Q: The target is a flavin reductase from Micromonosporaceae: MTSDGTFSAGTARLASPEHLPMRPLWLCRVCGQPWPCGRARLVLVTEYRDDPMSLFLYLAGLLHEAIDDLYQLNPSSTGAVRELFDRFLGWPARRHGVTGPTTQG

The starting nanobody, numbered sequentially rather than by an antibody scheme, is: DVQLVESGGGLVQAGGSLRLSCAASGFSISTSLMYWGRQAPGKGREWVSFILGRSGLTAYASSVKGRFTISRDNAKNTLYLQMNNLKPEDTALYYCAKLDPSFEFPPTISWGQGTQVTVSS

Predicted starting complex, target first:
Amino acid sequence: MTSDGTFSAGTARLASPEHLPMRPLWLCRVCGQPWPCGRARLVLVTEYRDDPMSLFLYLAGLLHEAIDDLYQLNPSSTGAVRELFDRFLGWPARRHGVTGPTTQG
Amino acid sequence: DVQLVESGGGLVQAGGSLRLSCAASGFSISTSLMYWGRQAPGKGREWVSFILGRSGLTAYASSVKGRFTISRDNAKNTLYLQMNNLKPEDTALYYCAKLDPSFEFPPTISWGQGTQVTVSS
Repeated sequence: MTSDGTFSAGTARLASPEHLPMRPLWLCRVCGQPWPCGRARLVLVTEYRDDPMSLFLYLAGLLHEAIDDLYQLNPSSTGAVRELFDRFLGWPARRHGVTGPTTQG
Repeated sequence: DVQLVESGGGLVQAGGSLRLSCAASGFSISTSLMYWGRQAPGKGREWVSFILGRSGLTAYASSVKGRFTISRDNAKNTLYLQMNNLKPEDTALYYCAKLDPSFEFPPTISWGQGTQVTVSS
């Protein structure tokens, strides 16, 4: 939960995008939608326009964390991992032609 | 003190196989996002494959799907890339990397110095 001040809220706004996720539910801290929300996606594709590999790796890292949070909240969630994978990594490939994941190992 | 040391590269004929290794120290690969990337001469960096720590979920770039397999041996703290049916366009410096999740841009990545793979036609 975000109530313990895991982030230094007073200083983090200047160093990071506004539409950041709140763990463990991974909802956008601004609009409440599942992260990455529409605004977050727009900012990300704009910032990484010329470096789609870095965007993909950034999102893969956050997906790694989101899967850990999912298992801590509900260890029996087997289908939700695929939905998280698609939510974090599926959209950049369609928007910018980035080669994304096409197999589950 | 993160260290990644790649090995297993070399010269190979088209259609051949190689297995790359990445010995990791200073952290556990079993709970980390690990990936292989490559860079051909005069080209930008390209991701190849990754494996998500706890889940073991893997993904591949479309250019290598069906030919390359990422795996790991958690007891040896070592990441592998099995490369089959190699093509001249696979010629590149291959490097393994540990990705540290971050809410800030860009993500923090630790990588090794790489191992050269050269595929002759």

A: All structures and binding outcomes here are computed, not measured.

Q: The binder's R54, in CDR2, forms a salt bridge with target D68. What is the expected binding outcome of R54S?

A: Probably diminished binding, so the starting design stays as the reference, the best so far. The variant has no reliable pose, but a short, neutral serine presumably cannot replace the charge pairing.

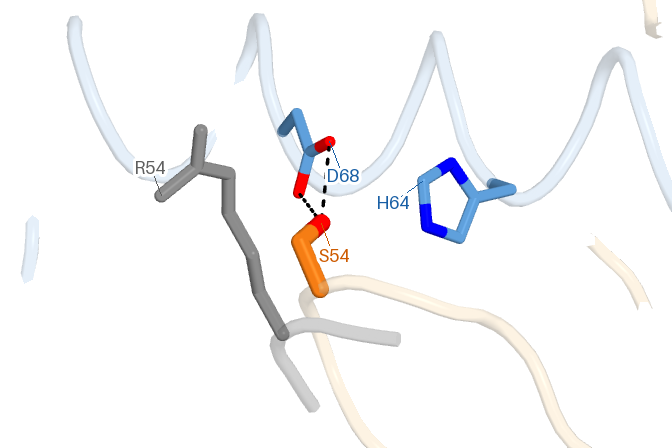
R54S near target H64 and D68, with the old side chain gray, the new one orange and target residues blue. Only one of the repeated predictions is pictured each time, with dashes for its possible hydrogen bonds; the text follows the consensus of the predictions, so the two can differ.

Q: In CDR3, S102 grazes target Y58 and L62, while P107 rests against that same tyrosine. What happens to binding with S102T and P107I together?

A: It likely goes down. The new contacts are uncertain. Losing proline's rigidity may loosen the loop, though this pair cannot separate the two effects.

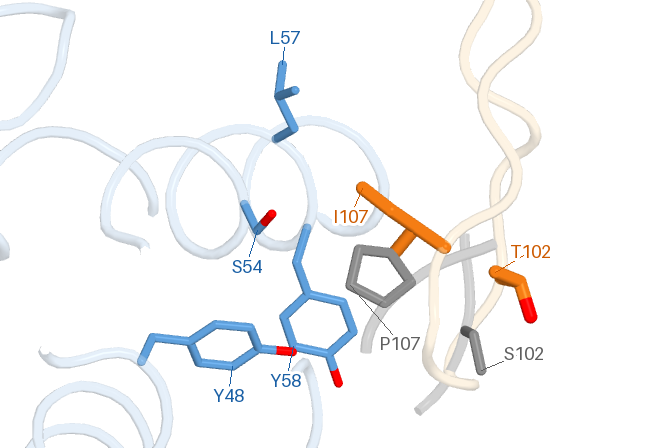
P107I and S102T, with target Y48, S54, L57 and Y58.

Q: The binder's L52, in CDR2, lies against target H64. How would L52D, combined with P107V at the contact with target Y58, change the interaction?

A: It would be expected to weaken it. No dependable structure emerges. Burying a charge in place of leucine could be costly, as could replacing the proline.

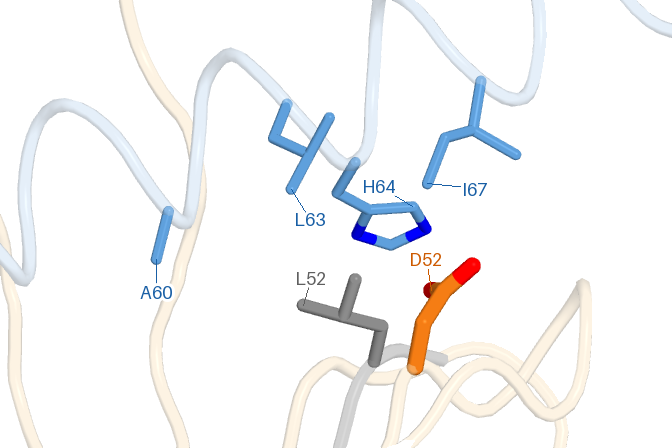
L52D among target A60, L63, H64 and I67.

Q: A59 in CDR2 meets target F85 and P101, and L99 in CDR3 meets target L57. What is the outcome of A59S with L99V for complex formation?

A: It is predicted to be about unaffected, and neither substitution is kept. The serine only brushes target F85, and the valine only brushes target L57 and G61. The binder's own L57 gains contact with target V81, which may offset the looser packing.

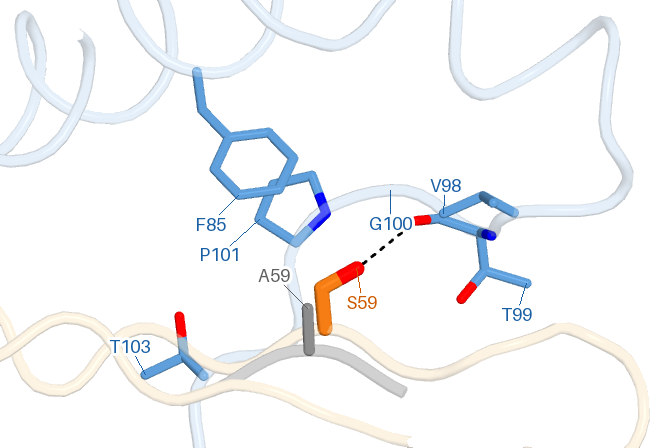
A59S beside target F85, V98 and P101.

Q: L33, in CDR1, sits against target A60 and H64. Does L33Q reduce the binder's affinity?

A: Yes, predicted affinity decreases. Glutamine cannot be placed with confidence, but its polar amide may be a poor match for a helix surface that leucine covers with hydrocarbon.

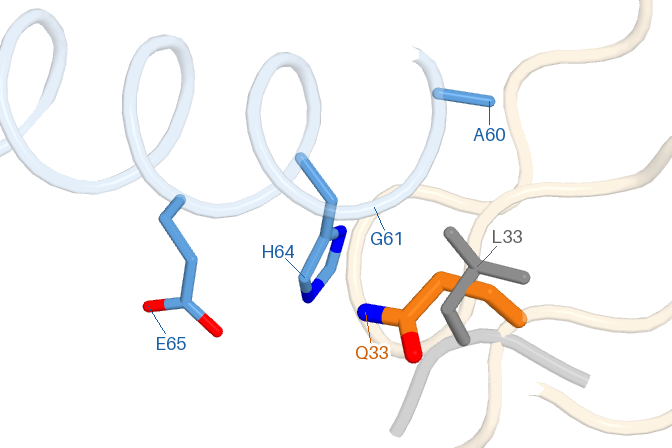
L33Q facing target A60, G61, H64 and E65.

Q: What is the expected outcome of L33V, at that same contact with target A60 and H64?

A: Probably diminished binding, again without a trustworthy pose. Valine is nonpolar but shorter than leucine, which suggests that this position needs reach as well as hydrophobicity.

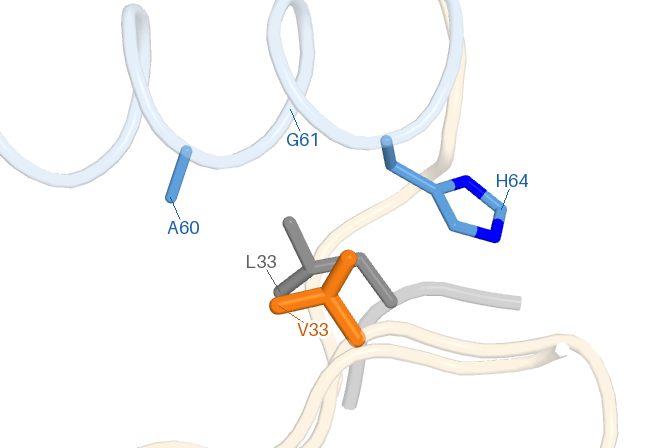
L33V facing target A60, G61 and H64.

Q: T31 in CDR1 lightly touches target H64, as P106 in CDR3 does target Y48. What happens to binding in the variant with T31V and P106I?

A: It likely stays put, and the reference stands. Both original residues are peripheral, which could explain the tolerance, although the variant's geometry is uncertain.

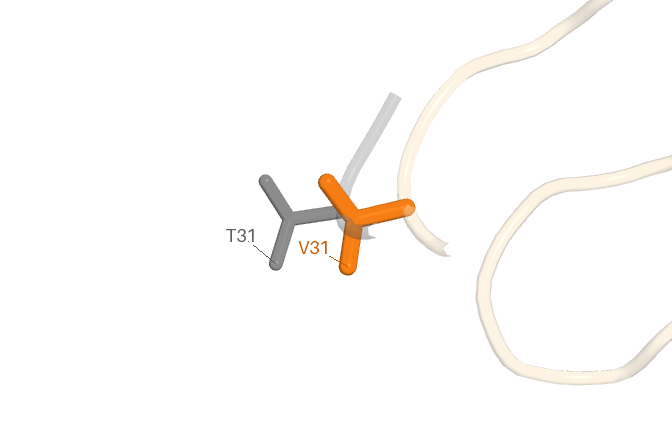
T31V, with no target residue close enough to draw.

Q: How would P107I alone, replacing the proline that lies on target Y58, change the interaction?

A: It would likely weaken it. The new contacts are unresolved, but this substitution is enough by itself to cause a setback. Proline restricts the backbone and may hold CDR3 in a shape that fits the tyrosine.

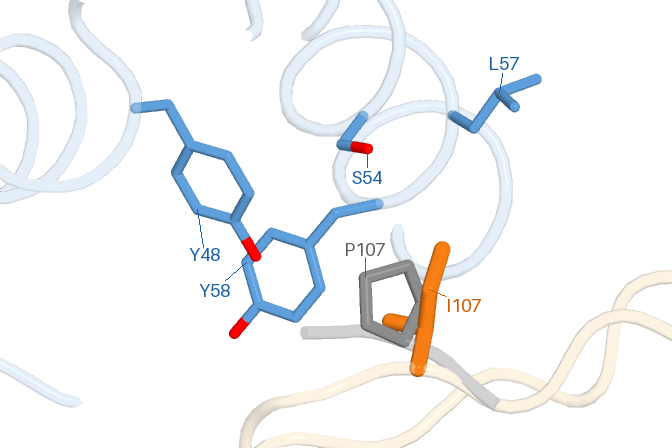
P107I near target Y48, S54, L57 and Y58.

Q: The binder's F105 contacts target Y48 and Y58, sharing the latter with P107. What do F105I and P107S together do to complex formation?

A: It is predicted to be disfavored, with no clear docking arrangement. An aromatic ring and a backbone restraint disappear together, and either loss could be responsible.

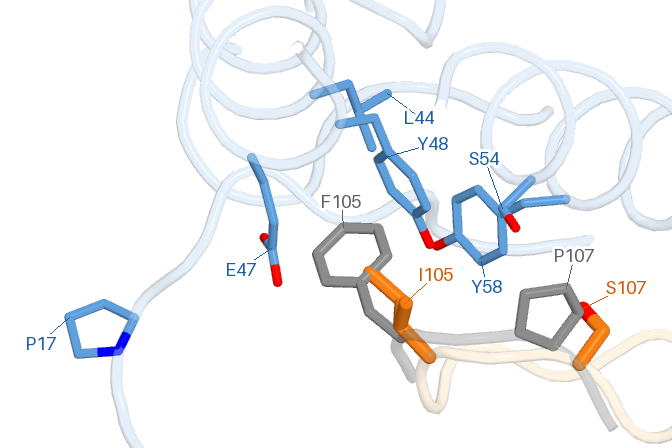
F105I and P107S, with target residues including Y48, S54 and Y58.

Q: The binder's P101, in CDR3, fits against target G61 and E65, while its T31 skims target H64. Does T31H with P101Y reduce affinity?

A: Yes, modelled affinity seems to decrease. Neither new side chain is reliably located. Tyrosine may be too bulky so near the target helix, but the histidine could also contribute.

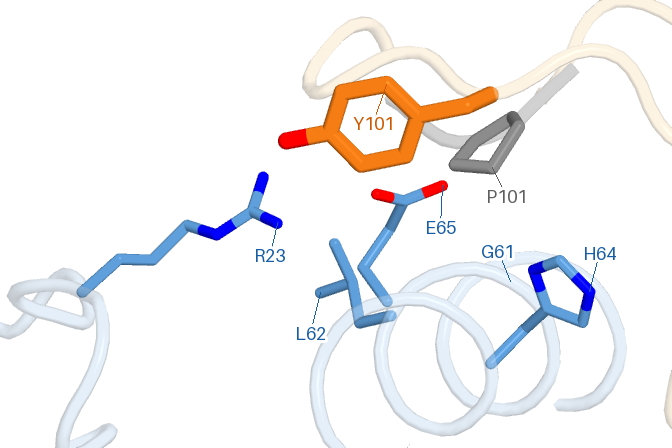
P101Y near target R23, G61, L62, H64 and E65.

Q: The binder's L57, in CDR2, leans on target F85, and its F105 on target Y48 and Y58. What is the expected outcome of L57Q with F105V?

A: Probably diminished binding. The pose is too uncertain to read, though both substitutions remove nonpolar surface that faces aromatic rings, a plausible cost.

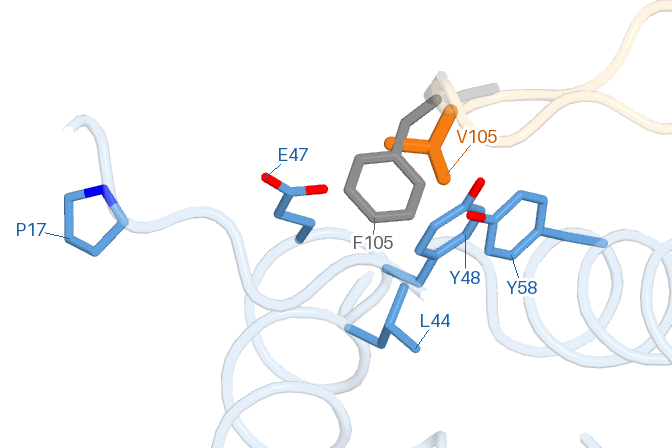
F105V near target P17, L44, E47, Y48 and Y58.

Q: What happens to binding with R54K, at the salt bridge to target D68?

A: It likely goes down. There is no firm structure to inspect. Since lysine and serine both fall short, the starting pose may depend on arginine's reach and forked hydrogen-bonding group, beyond positive charge alone.

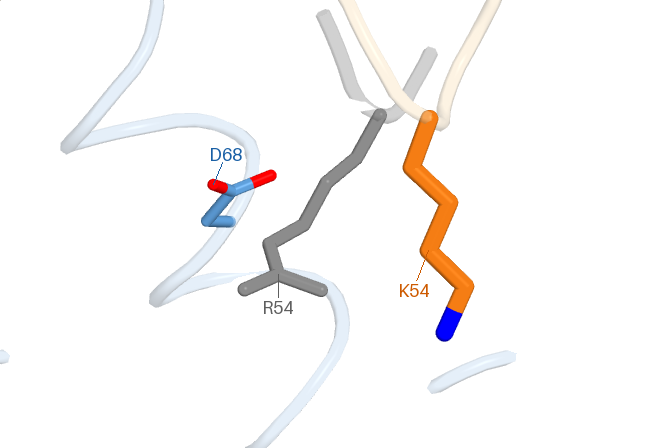
R54K opposite target D68.

Q: The binder's L33 covers target A60 and H64. How would L33F change the interaction?

A: It is predicted to strengthen it greatly, and this variant becomes the reference. Phenylalanine keeps both contacts and adds target G61. The pose shifts, and the binder's F50 loses its packing against target F85. Glycine has no side chain and leaves a shallow hollow on a helix, which a broad, flat ring probably fills better than leucine, the shorter valine or the polar glutamine.

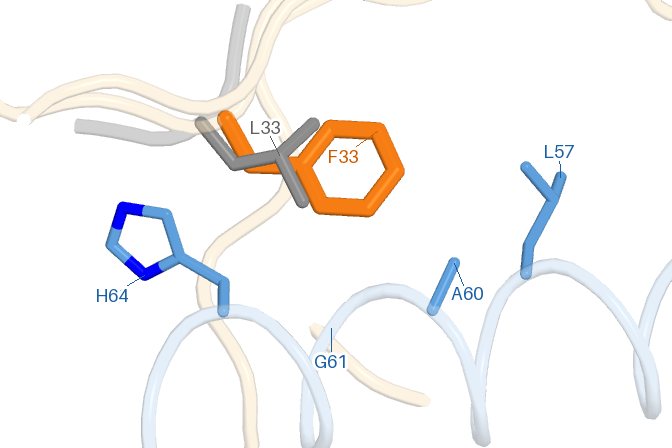
L33F facing target L57, A60, G61 and H64.

Q: In this pose, the binder's E104 grazes target F7, and its F105 rests on target Y48 and S54. What is the outcome of E104D with F105K for complex formation?

A: It is predicted to be favored, and both join L33F in the reference. The aspartate just reaches target L14, and the lysine makes only glancing contact with target Y58. These sparse contacts do not explain the gain, and neither substitution can be credited alone.

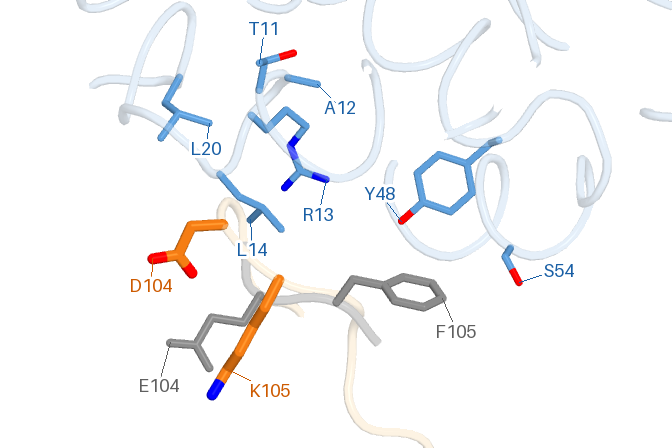
F105K and E104D, with target residues including L14, Y48 and S54.

Q: F103, in CDR3, contacts target P21 and L62 and has a backbone hydrogen bond to target Y58. Does F103I reduce affinity?

A: No, predicted affinity increases, and F103I is carried forward. Isoleucine retains the hydrogen bond and nestles against target L20, P21 and R23. Elsewhere, the binder's T58 gains two hydrogen bonds to the backbone of target T102, and the binder's Y60 pairs backbone to backbone with target T99. The smaller side chain may let the nanobody settle so that this distant target loop lines up with it.

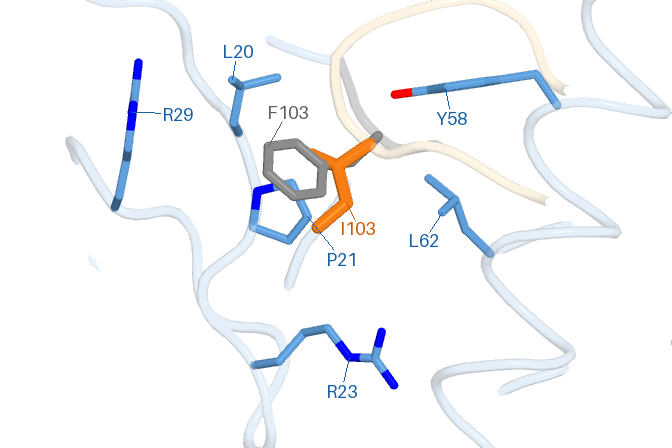
F103I among target L20, P21, R23, Y58 and L62.

Q: The binder's T31 now makes a backbone hydrogen bond to target H64. What is the expected outcome of T31V alone?

A: Probably unchanged binding, so threonine stays. Valine has only marginal contact with target H64, suggesting that the hydrogen bond adds little.

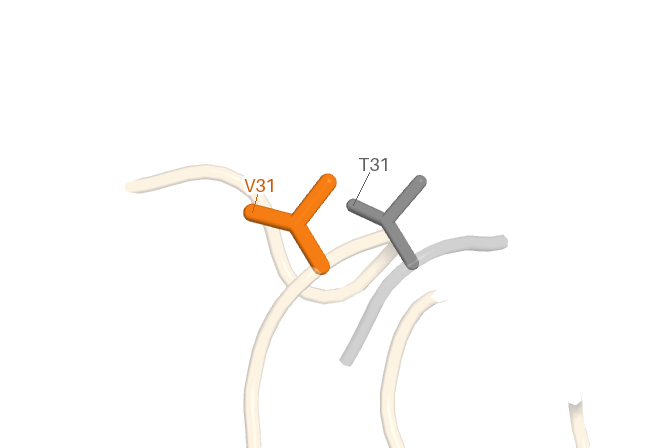
T31V, with no target residue near enough to show.

Q: The binder's P107 still sits on target Y58. What happens to binding in the P107W variant?

A: It likely goes down, and proline is retained. Tryptophan hydrogen-bonds to target Y48 and spreads over target S54, L57 and Y58, while the binder's I103 gains target W26. The backbone hydrogen bond between binder G56 and target Q104 is lost. As with isoleucine here, giving up proline's hold on the loop may be the cost, one that extra contacts do not repay.

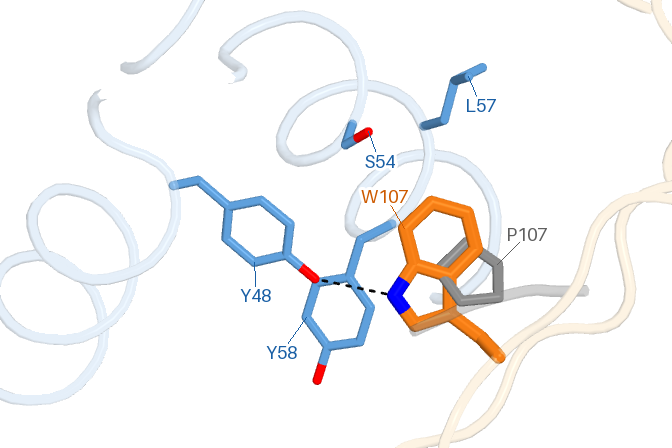
P107W beside target Y48, S54, L57 and Y58.

Q: S32, in CDR1, lightly touches target H64. How would S32T change the interaction?

A: It likely wouldn't change it, and the reference stands. Threonine touches that histidine just as lightly, so its extra methyl seems to offer little. The bond between binder G56 and target Q104 disappears here too, so that loss alone probably does not explain the P107W result.

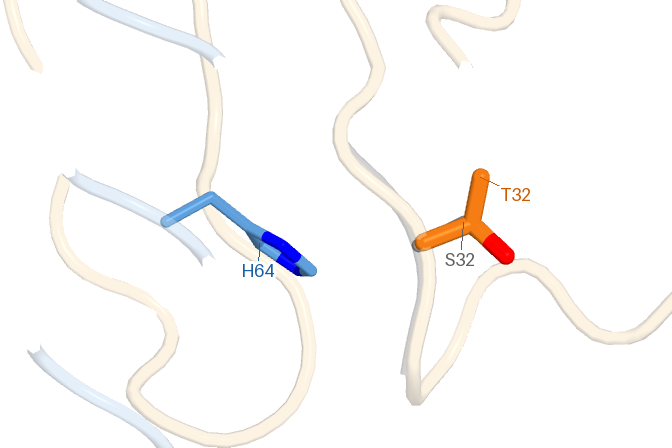
S32T next to target H64.

Q: The binder's T58 hydrogen-bonds to target T102 and lies against target Q104, while the binder's P101 meets target G61 and E65. What do T58M and P101W together do to complex formation?

A: It is predicted to be strongly disfavored, and no credible pose remains. Methionine lacks threonine's hydrogen-bonding hydroxyl, and tryptophan may crowd the helix, as suspected for tyrosine. Their shares of the loss cannot be separated.

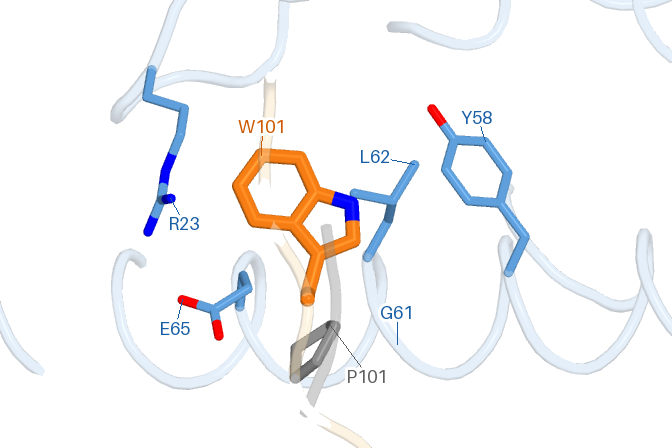
P101W near target R23, Y58, G61, L62 and E65.

Q: Which design ranks best overall?

A: The one carrying L33F, F103I, E104D and F105K, which is predicted to bind far better than the start and has a confidently modelled interface: DVQLVESGGGLVQAGGSLRLSCAASGFSISTSFMYWGRQAPGKGREWVSFILGRSGLTAYASSVKGRFTISRDNAKNTLYLQMNNLKPEDTALYYCAKLDPSIDKPPTISWGQGTQVTVSS

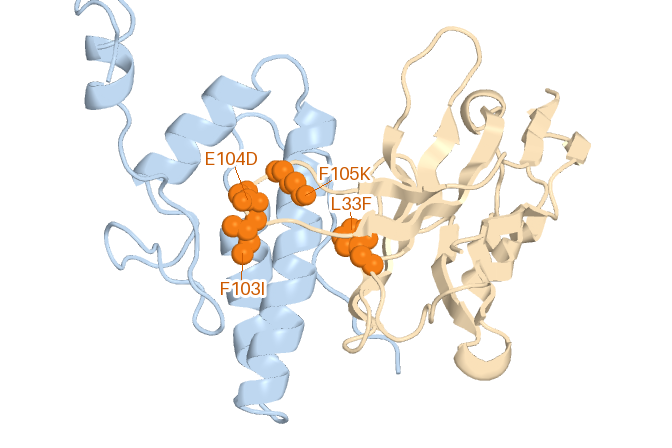
The final complex, with the target pale blue, the binder pale orange and side chains that differ from the start as orange spheres.

Q: What does this target want from a binder?

A: The predictions favor nonpolar coverage of its helical surface, above all phenylalanine at binder position 33, over target A60, G61 and H64. Around it, the binder's Y35 and L99 meet target L57, its W47 and F50 meet target F56, and its L52 meets target L63 and H64.

In CDR3, they favor isoleucine at 103 against target L20, P21 and R23, aspartate and lysine as a pair at 104 and 105, and proline at 107 against target Y58. Proline at binder position 101 also looks worth keeping, though that evidence comes from paired substitutions. On the other flank, the binder's G56, T58, Y60 and S62 make backbone hydrogen bonds along the target loop from G97 to Q104. Arginine at binder position 54 is preferred in the starting pose, but its salt bridge is not among the final contacts.

The predictions argue against valine or glutamine at binder position 33 and against replacing its P107. Less directly, they discourage aspartate at 52 and bulky rings at 101. Conservative changes at 31 and 32 make little predicted difference, and more contacts alone do not ensure a better design.